Substitutions in a minibinder against a Vibrio HPt domain-containing protein

The target is an HPt domain-containing protein from Vibrio, possibly a single domain of it.

Target sequence: MDEFNLLQNDKIVSLSAQVGEEMMSALLDLFKQELQQYIGQVESIDINSQTREQIARTCHAIKGSAPSFGAILLTEKAAEMDGFYKQQRFSEFDQQCAGLLSILRRTVYKLEQLQQQLR

Starting minibinder: QNIEDLTAEEIRERIRELLRHFRGRPRYLKEFENAMRSKSREELQRLLNLLRKMAKGAGADDDDEEEEEQ

Folding the sequences together gives this model.
């Protein structure tokens, strides 16, 4: 079941306890906005050297921010793709783009559900 | 250099600077301001550290090697 690893509830609860509910709401909104920007960058574009580089930078960004929110599946996919890019394994990198997009969309949906529960 | 000497207001200002990196939304900036007003210096430091991790991932210049632990 991948929903546990999509957003780990215990990580979210721990972060909320440290920063307070009002600040947690702002942090979740900020994270969601970043993921929506990444979705726009990854959606349905001809993959070439320039667009591949942009997606790789997005993967690097995800590796930096996603663990703090317990977004394990997203972190793992981004790390895998970042590795493929650095090793110049571009066919394998390209094959993972649809999976990255899927996990991004699912994570945003989960964040929206969580935000409704915290209201 | 020594971040432990920063006042709470100085930490708030650094947080405001980092938030500009994330594309400003007036609503969430207002929420951050409200929450920061009541936070201790230690709580603000933890928030600053989290936001730095998020900003670093969001494409901040990686050549800035100011990540030394204190």
């Amino acid at each position: 079941m991948d929903e546990f690893n999509l957003l780990q509830n215990d990580k979210i609860v721990s972060l909320s306890a440290q920063v307070g509910e009002e600040m947690m709401s702002a942090l979740l909104d900020l994270f969601k906005q970043e993921l929506q920007q990444y979705i726009g960058q990854v959606e349905s574009i001809d993959i070439n050297s320039q667009t591949r580089e942009q997606i790789a930078r997005t993967c690097h960004a995800i590796k930096g921010s996603a663990p703090s929110f317990g977004a394990i599946l997203l972190t793992e996919k981004a790390a895998e793709m970042d590795g493929f890019y650095k090793q110049q394994r571009f066919s394998e990198f390209d094959q993972q783009c649809a999976g990255l997009l899927s996990i991004l969309r699912r994570t945003v949906y989960k964040l929206e559900q969580l935000q409704q529960q915290l209201r | 250099q020594n971040i432990e000497d920063l006042t709470a207001e100085e930490i708030r200002e650094r947080i405001r600077e980092l938030l500009r990196h994330f594309r400003g939304r007036p609503r969430y900036l207002k929420e951050f301001e409200n929450a920061m007003r009541s936070k201790s210096r230690e709580e603000l430091q933890r928030l600053l550290n989290l936001l730095r991790k998020m900003a670093k991932g969001a494409g901040a210049d990686d050549d800035d090697e100011e990540e030394e632990e204190q």

Nothing here is measured: all structures and effects on binding are model predictions.

1. The binder substitutions Arg23Pro, Tyr28Asn and Lys53Arg together rank lower than the starting design, which remains the running best. Originally, Tyr28 rests on target Leu30, while Arg23 and Lys53 only graze the target. The mutant has no reliably predicted binding mode. A small, polar asparagine may cover Leu30 poorly, but its effect cannot be separated from the others.

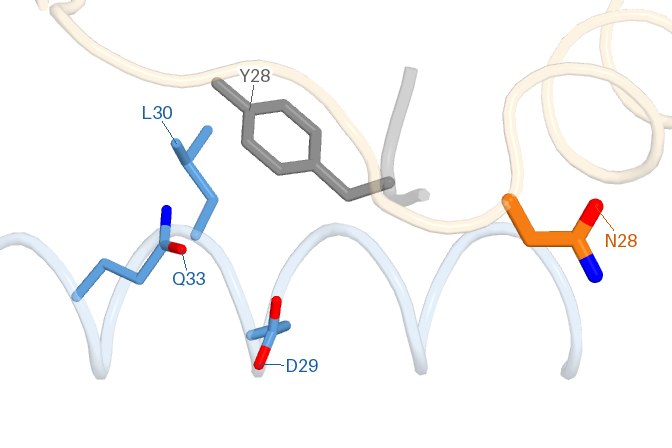
Tyr28Asn laid onto the earlier pose near target Asp29, Leu30 and Gln33, with the old side chain gray, the new one orange and target residues blue. The close-ups each come from a single predicted structure, whose polar contacts are dashed; a bond that most other predictions lack is treated as absent in the text.

2. With Asp61Glu, predicted binding is essentially unchanged, and the substitution is not kept. Neither acid makes a lasting target contact from this binder loop, so a longer side chain of the same charge presumably has little to act on.

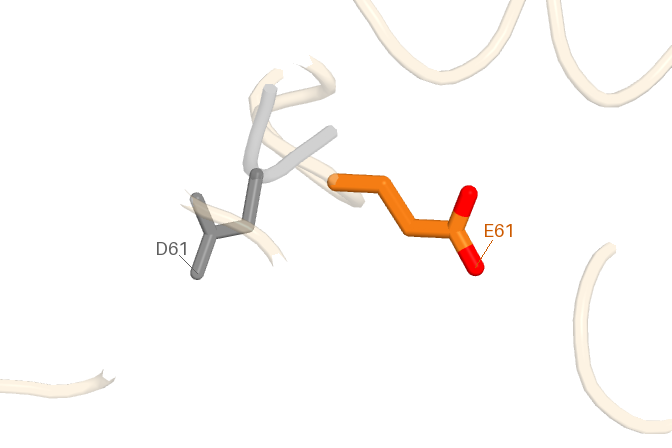
Asp61Glu, with no target residue close enough to be drawn.

3. Leu19Ile with Met54Ser gives a predicted loss and is discarded. Leu19, in the binder's first helix, just reaches target Leu30, whereas Met54, in the third, lies against target Leu30, Phe31, Ser65 and Phe69. The mutant cannot be placed with confidence. Serine is probably too short and polar for this largely hydrophobic patch, though Leu19Ile may contribute.

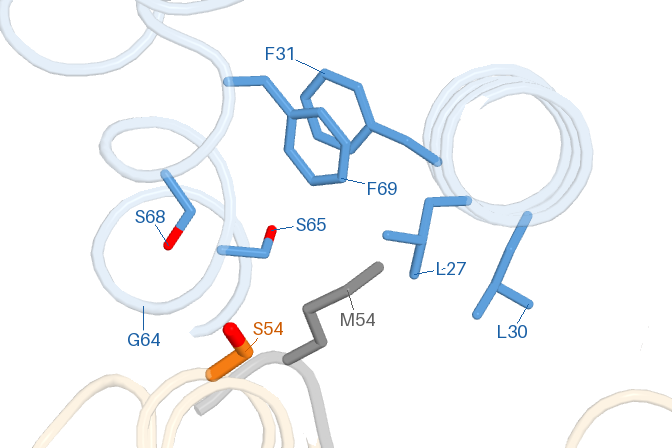
Met54Ser laid onto the earlier pose, with target Leu30, Phe31, Ser65 and Phe69 among the residues drawn.

4. The mutant carrying Tyr28Leu, Phe32Leu and Gly57Tyr ranks lower and is set aside. In the starting design, the binder's second helix presents Tyr28 to target Leu30 and Phe32 to target Met23, Ala26 and Leu27. Binder Gly57 forms a backbone-to-backbone hydrogen bond with target Ala61. The new pose is uncertain; lost coverage at 32 or crowding at 57 could be responsible, but no substitution is isolated.

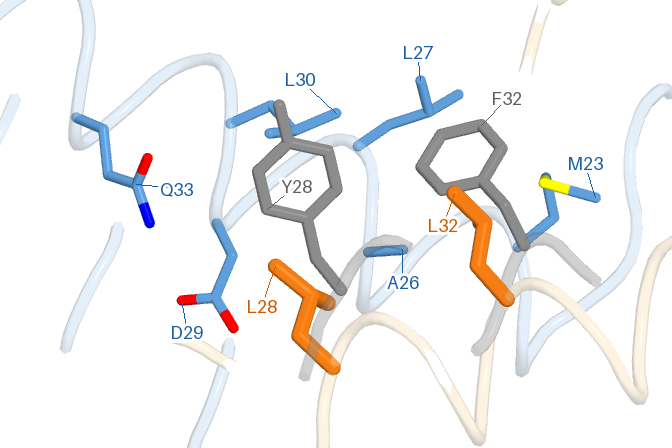
Tyr28Leu and Phe32Leu beside target Met23, Ala26, Leu27, Asp29, Leu30 and Gln33.

5. Predicted binding is reduced by Arg23Leu, Tyr28Trp and Ala35Val, so the starting design stands. Binder Arg23 lightly touches target Gln33 and Gln37, Tyr28 meets target Leu30, and Ala35 sits against target Glu22 and Met23. No dependable arrangement emerges for the mutant. A larger ring at 28 or a branched side chain at 35 may fit poorly, though either explanation is conjecture.

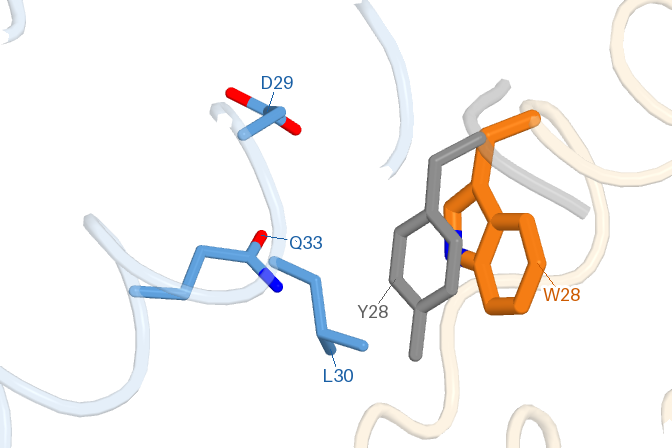
Tyr28Trp laid onto the earlier pose near target Asp29, Leu30 and Gln33.

6. Leu50Glu brings a predicted loss and is not retained. From the binder's third helix, Leu50 contacts target Leu15 and Leu27, and with glutamate the model no longer settles on a complex. The likely reason is the cost of taking a charged group out of water and placing it against nonpolar side chains.

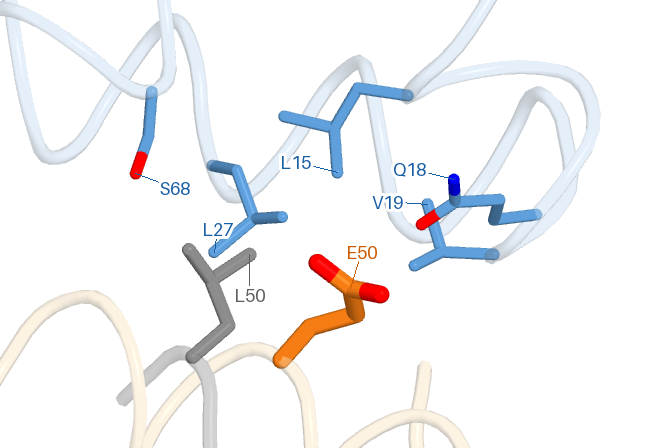
Leu50Glu with target Leu15, Gln18, Val19, Leu27 and Ser68.

7. Tyr28Leu on its own ranks higher and becomes the running best. Leucine keeps the tyrosine's contact with target Leu30 and adds target Asp29, while binder Phe32 now reaches Leu30 too. An aliphatic side chain may let this helix seat more snugly than a ring does. The result suggests that the loss in mutant 4 arose from Phe32Leu, Gly57Tyr or the combination.

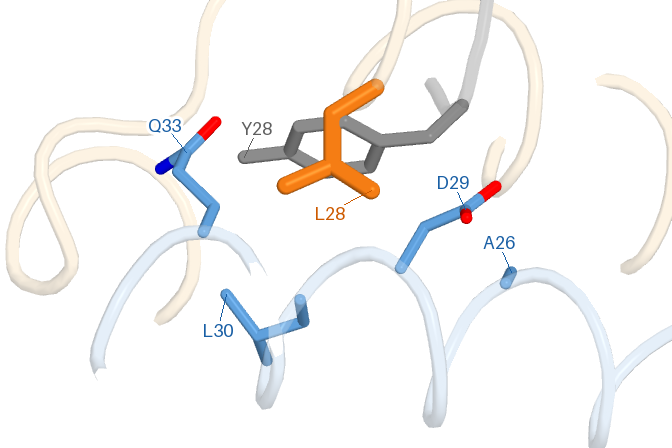
Tyr28Leu beside target Ala26, Asp29, Leu30 and Gln33.

8. Leu47Met, Met54Asn and Glu66Ile produce a large predicted loss, and none is kept. In the running best, binder Leu47 lies on target Met23 and Leu27, Met54 covers target Leu30, Ser65 and Phe69, and Glu66 makes no persistent contact. The mutant's placement is unresolved. As in mutant 3, a polar replacement for Met54 is a plausible cause, again with other substitutions present.

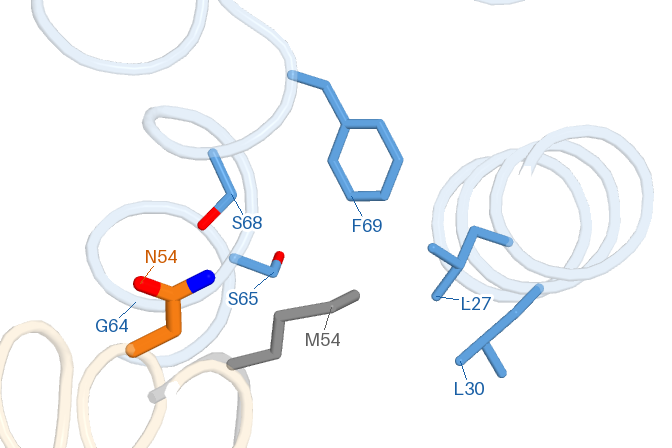
Met54Asn laid onto the earlier pose, with target Leu30, Ser65 and Phe69 among the residues drawn.

9. Phe32Leu with Gly57Ser ranks far lower, leaving the running best in place. Binder Phe32 spans target Met23, Ala26, Leu27 and Leu30, while Gly57 here only brushes target His60, Ala61 and Gly64. No trustworthy pose is found. Leucine may be unable to cover the surface that the ring does, although both mutants containing it also alter position 57.

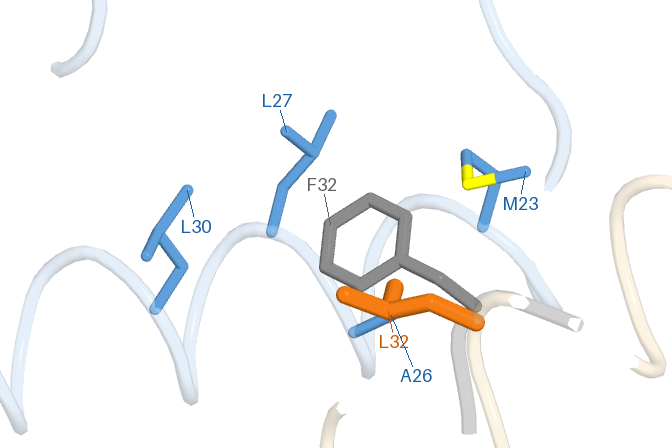
Phe32Leu laid onto the earlier pose against target Met23, Ala26, Leu27 and Leu30.

10. For Leu28Phe, Leu47Phe and Gly59Ala, predicted binding is greatly reduced, and the mutant is dropped. Beforehand, binder Leu28 contacts target Asp29 and Leu30, Leu47 contacts target Met23 and Leu27, and Gly59 skims target His60. Afterwards the model cannot position the binder reliably. The rigid rings may crowd the interface, which would agree with leucine outranking tyrosine at 28.

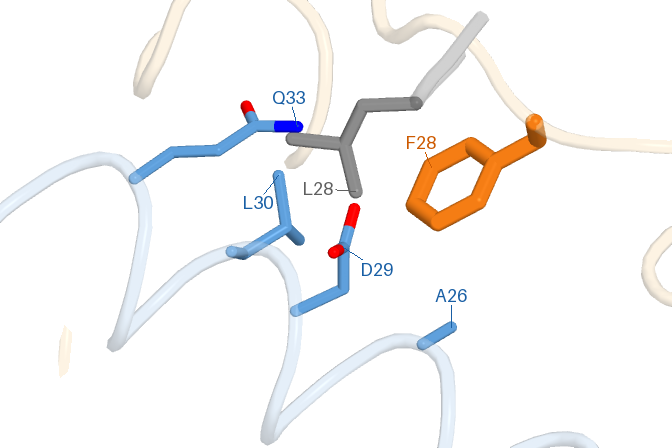
Leu28Phe near target Ala26, Asp29, Leu30 and Gln33.

11. Leu28Met with Ala35Arg ranks about level with the running best and is not adopted. Binder Met28 retains target Asp29 and Leu30 and extends to Gln33. Binder Arg35 keeps the alanine's contacts with target Glu22 and Met23 and adds a hydrogen bond to the Glu22 backbone. These flexible side chains appear tolerated together, but their added contacts bring no clear predicted gain.

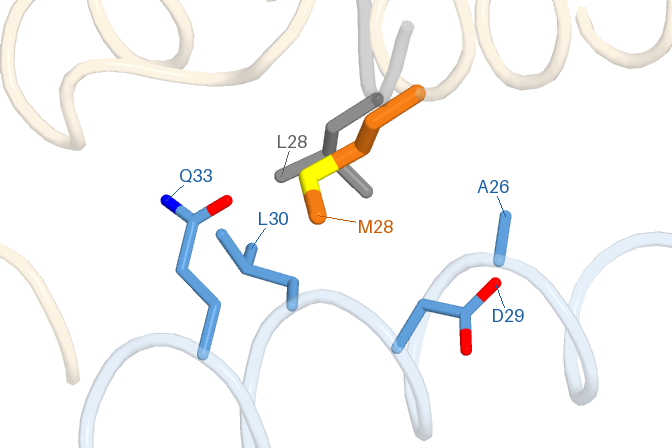
Leu28Met near target Ala26, Asp29, Leu30 and Gln33.

12. Glu43Lys yields a predicted gain and is carried forward. The glutamate, in the binder's third helix, has no stable target contact, whereas lysine lies against target Val19. Its long hydrocarbon stem probably supplies nonpolar contact while its charged tip stays in water. The charge reversal may also suit an acidic target, although no salt bridge appears at this position.

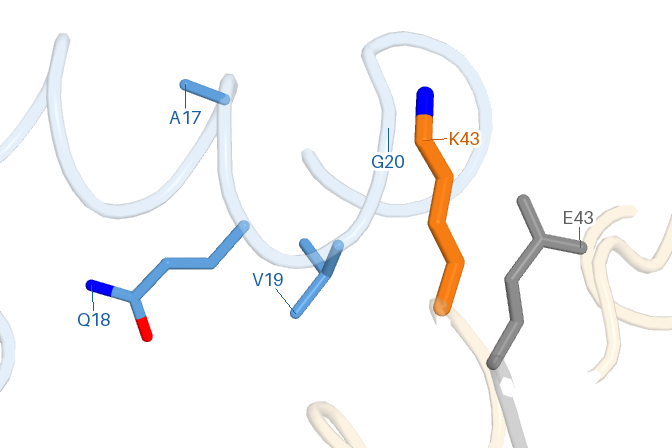
Glu43Lys beside target Ala17, Gln18, Val19 and Gly20.

13. Arg23Pro alone ranks lower and is rejected. In this binder loop, arginine makes a glancing contact with target Gln33, while proline rests on target Gln37. The contacts do not explain the loss. Proline restricts the backbone and may disturb the loop, which could also have contributed in mutant 1.

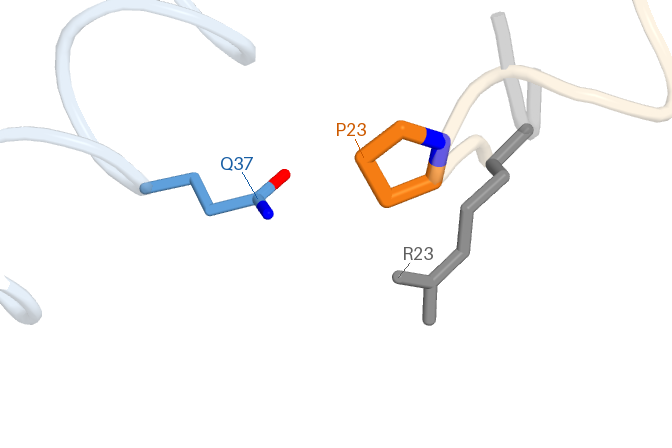
Arg23Pro beside target Gln37.

14. Predicted binding is improved by Gly24Ala, Arg46Asn and Asp63Pro, and all three enter the running best. Binder Asn46 preserves the arginine's contact with target Gln18 and adds a hydrogen bond to its backbone, a role suited to a short amide. Binder Ala24, like the glycine, scarcely meets target Gln33, and position 63 still has no steady contact. Binder Leu28 also picks up target Ala26. The hydrogen bond could explain the gain, but so could stiffer loops.

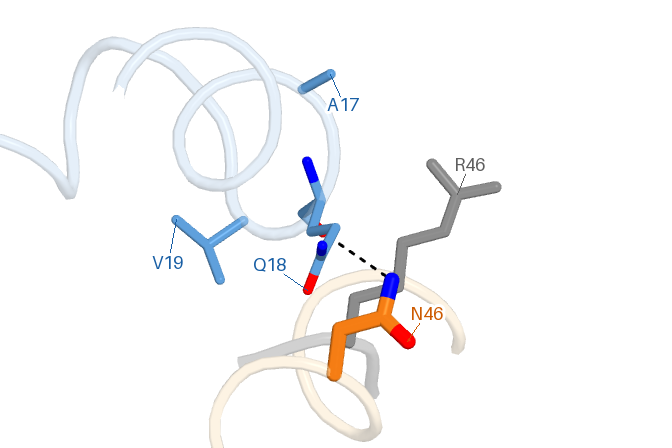
Arg46Asn beside target Ala17, Gln18 and Val19.

15. Leu47Ala with Gly57Ala ranks higher, and both are retained. Binder Ala47 keeps target Met23 but gives up Leu27. Binder Ala57 nestles against target Ala61 and Gly64, in place of the glycine's backbone hydrogen bond to Ala61. Elsewhere, binder Leu28 loses target Ala26, while binder Glu31 gains hydrogen bonds to target Ser25 and the Ala26 backbone, along with contact to Asp29. Less bulk at 47 may let the binder settle differently, and alanine at 57 may steady the helix while filling a shallow space. Their separate effects are unknown.

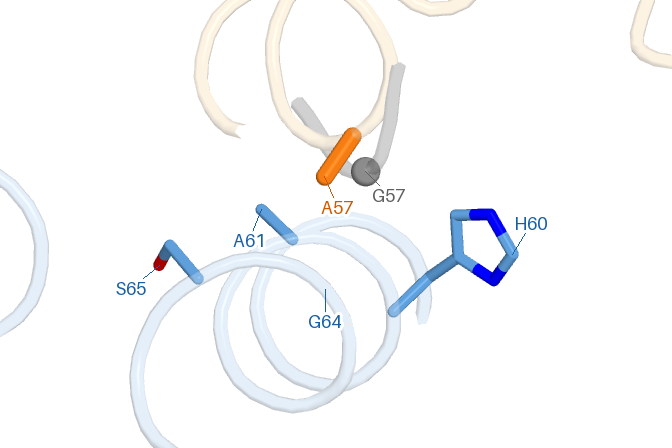
Gly57Ala with target His60, Ala61, Gly64 and Ser65.

16. Lys53Arg makes no appreciable difference to predicted binding, so lysine stays. Either residue only grazes target Gly64 and Ser68 from the binder's third helix, though binder Glu31 loses its contact with target Asp29. So peripheral a site probably has little preference between these positive side chains.

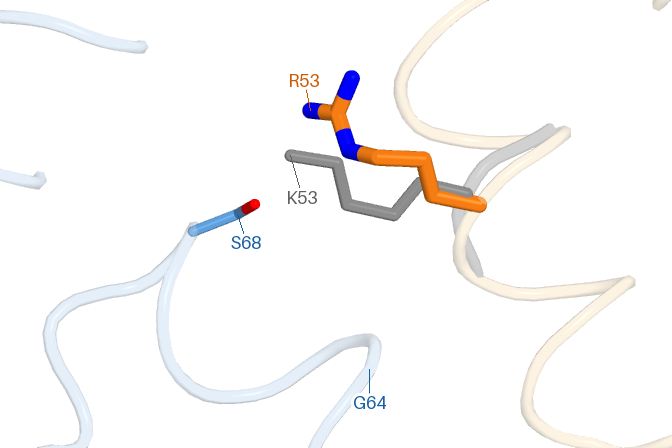
Lys53Arg near target Gly64 and Ser68.

17. With Lys39Met the ranking is much the same, and the running best is unaltered. In this binder loop, lysine's salt bridge with target Glu22 gives way to methionine's contact with target Met23, and binder Glu31 again parts from target Asp29. The nonpolar contact may compensate for the ion pair, or neither may contribute much.

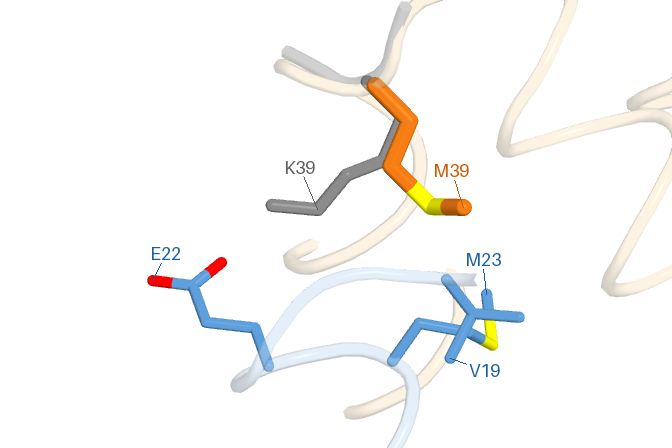
Lys39Met near target Val19, Glu22 and Met23.

The best design overall is mutant 15, which carries Gly24Ala, Tyr28Leu, Glu43Lys, Arg46Asn, Leu47Ala, Gly57Ala and Asp63Pro. It ranks far higher than the start, and its interface is predicted with confidence.

Final sequence: QNIEDLTAEEIRERIRELLRHFRARPRLLKEFENAMRSKSREKLQNALNLLRKMAKAAGADDPDEEEEEQ

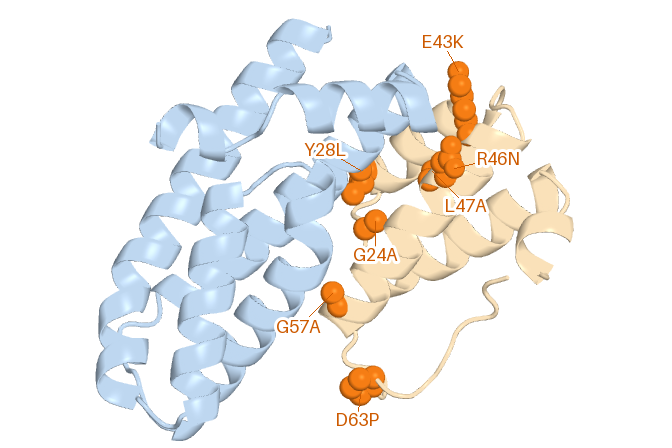
The final complex, with the target pale blue, the binder pale orange and side chains that differ from the start shown as orange spheres.

The predictions favor a hydrophobic centre on this target. Binder Phe32 covers target Met23, Ala26, Leu27 and Leu30; Leu50 meets target Leu15, Leu27 and Phe69; and Met54 meets target Leu30, Phe31, Ser65 and Phe69. Binder Phe22 and Leu51, neither of them varied, add cover on target Leu30 and Leu27 respectively. Beside this centre, binder position 28 does best with an aliphatic side chain, and alanines at 47 and 57 are favored as a pair.

At the rim, the predictions favor binder Lys43 against target Val19 and, as part of a combined change, Asn46 at the backbone of target Gln18. Binder Glu31 supplies hydrogen bonds to target Ser25 and Ala26, though it lies near the like charge of Asp29. Binder positions 39, 53 and 61 tolerate the replacements tried.

The clearest things to avoid are glutamate at binder position 50 and proline at 23, each a predicted loss on its own, and tyrosine in place of leucine at 28. On the weaker evidence of combined mutants, the predictions also disfavor small polar residues at 54, leucine at 32, and added aromatic bulk at 28, 47 or 57.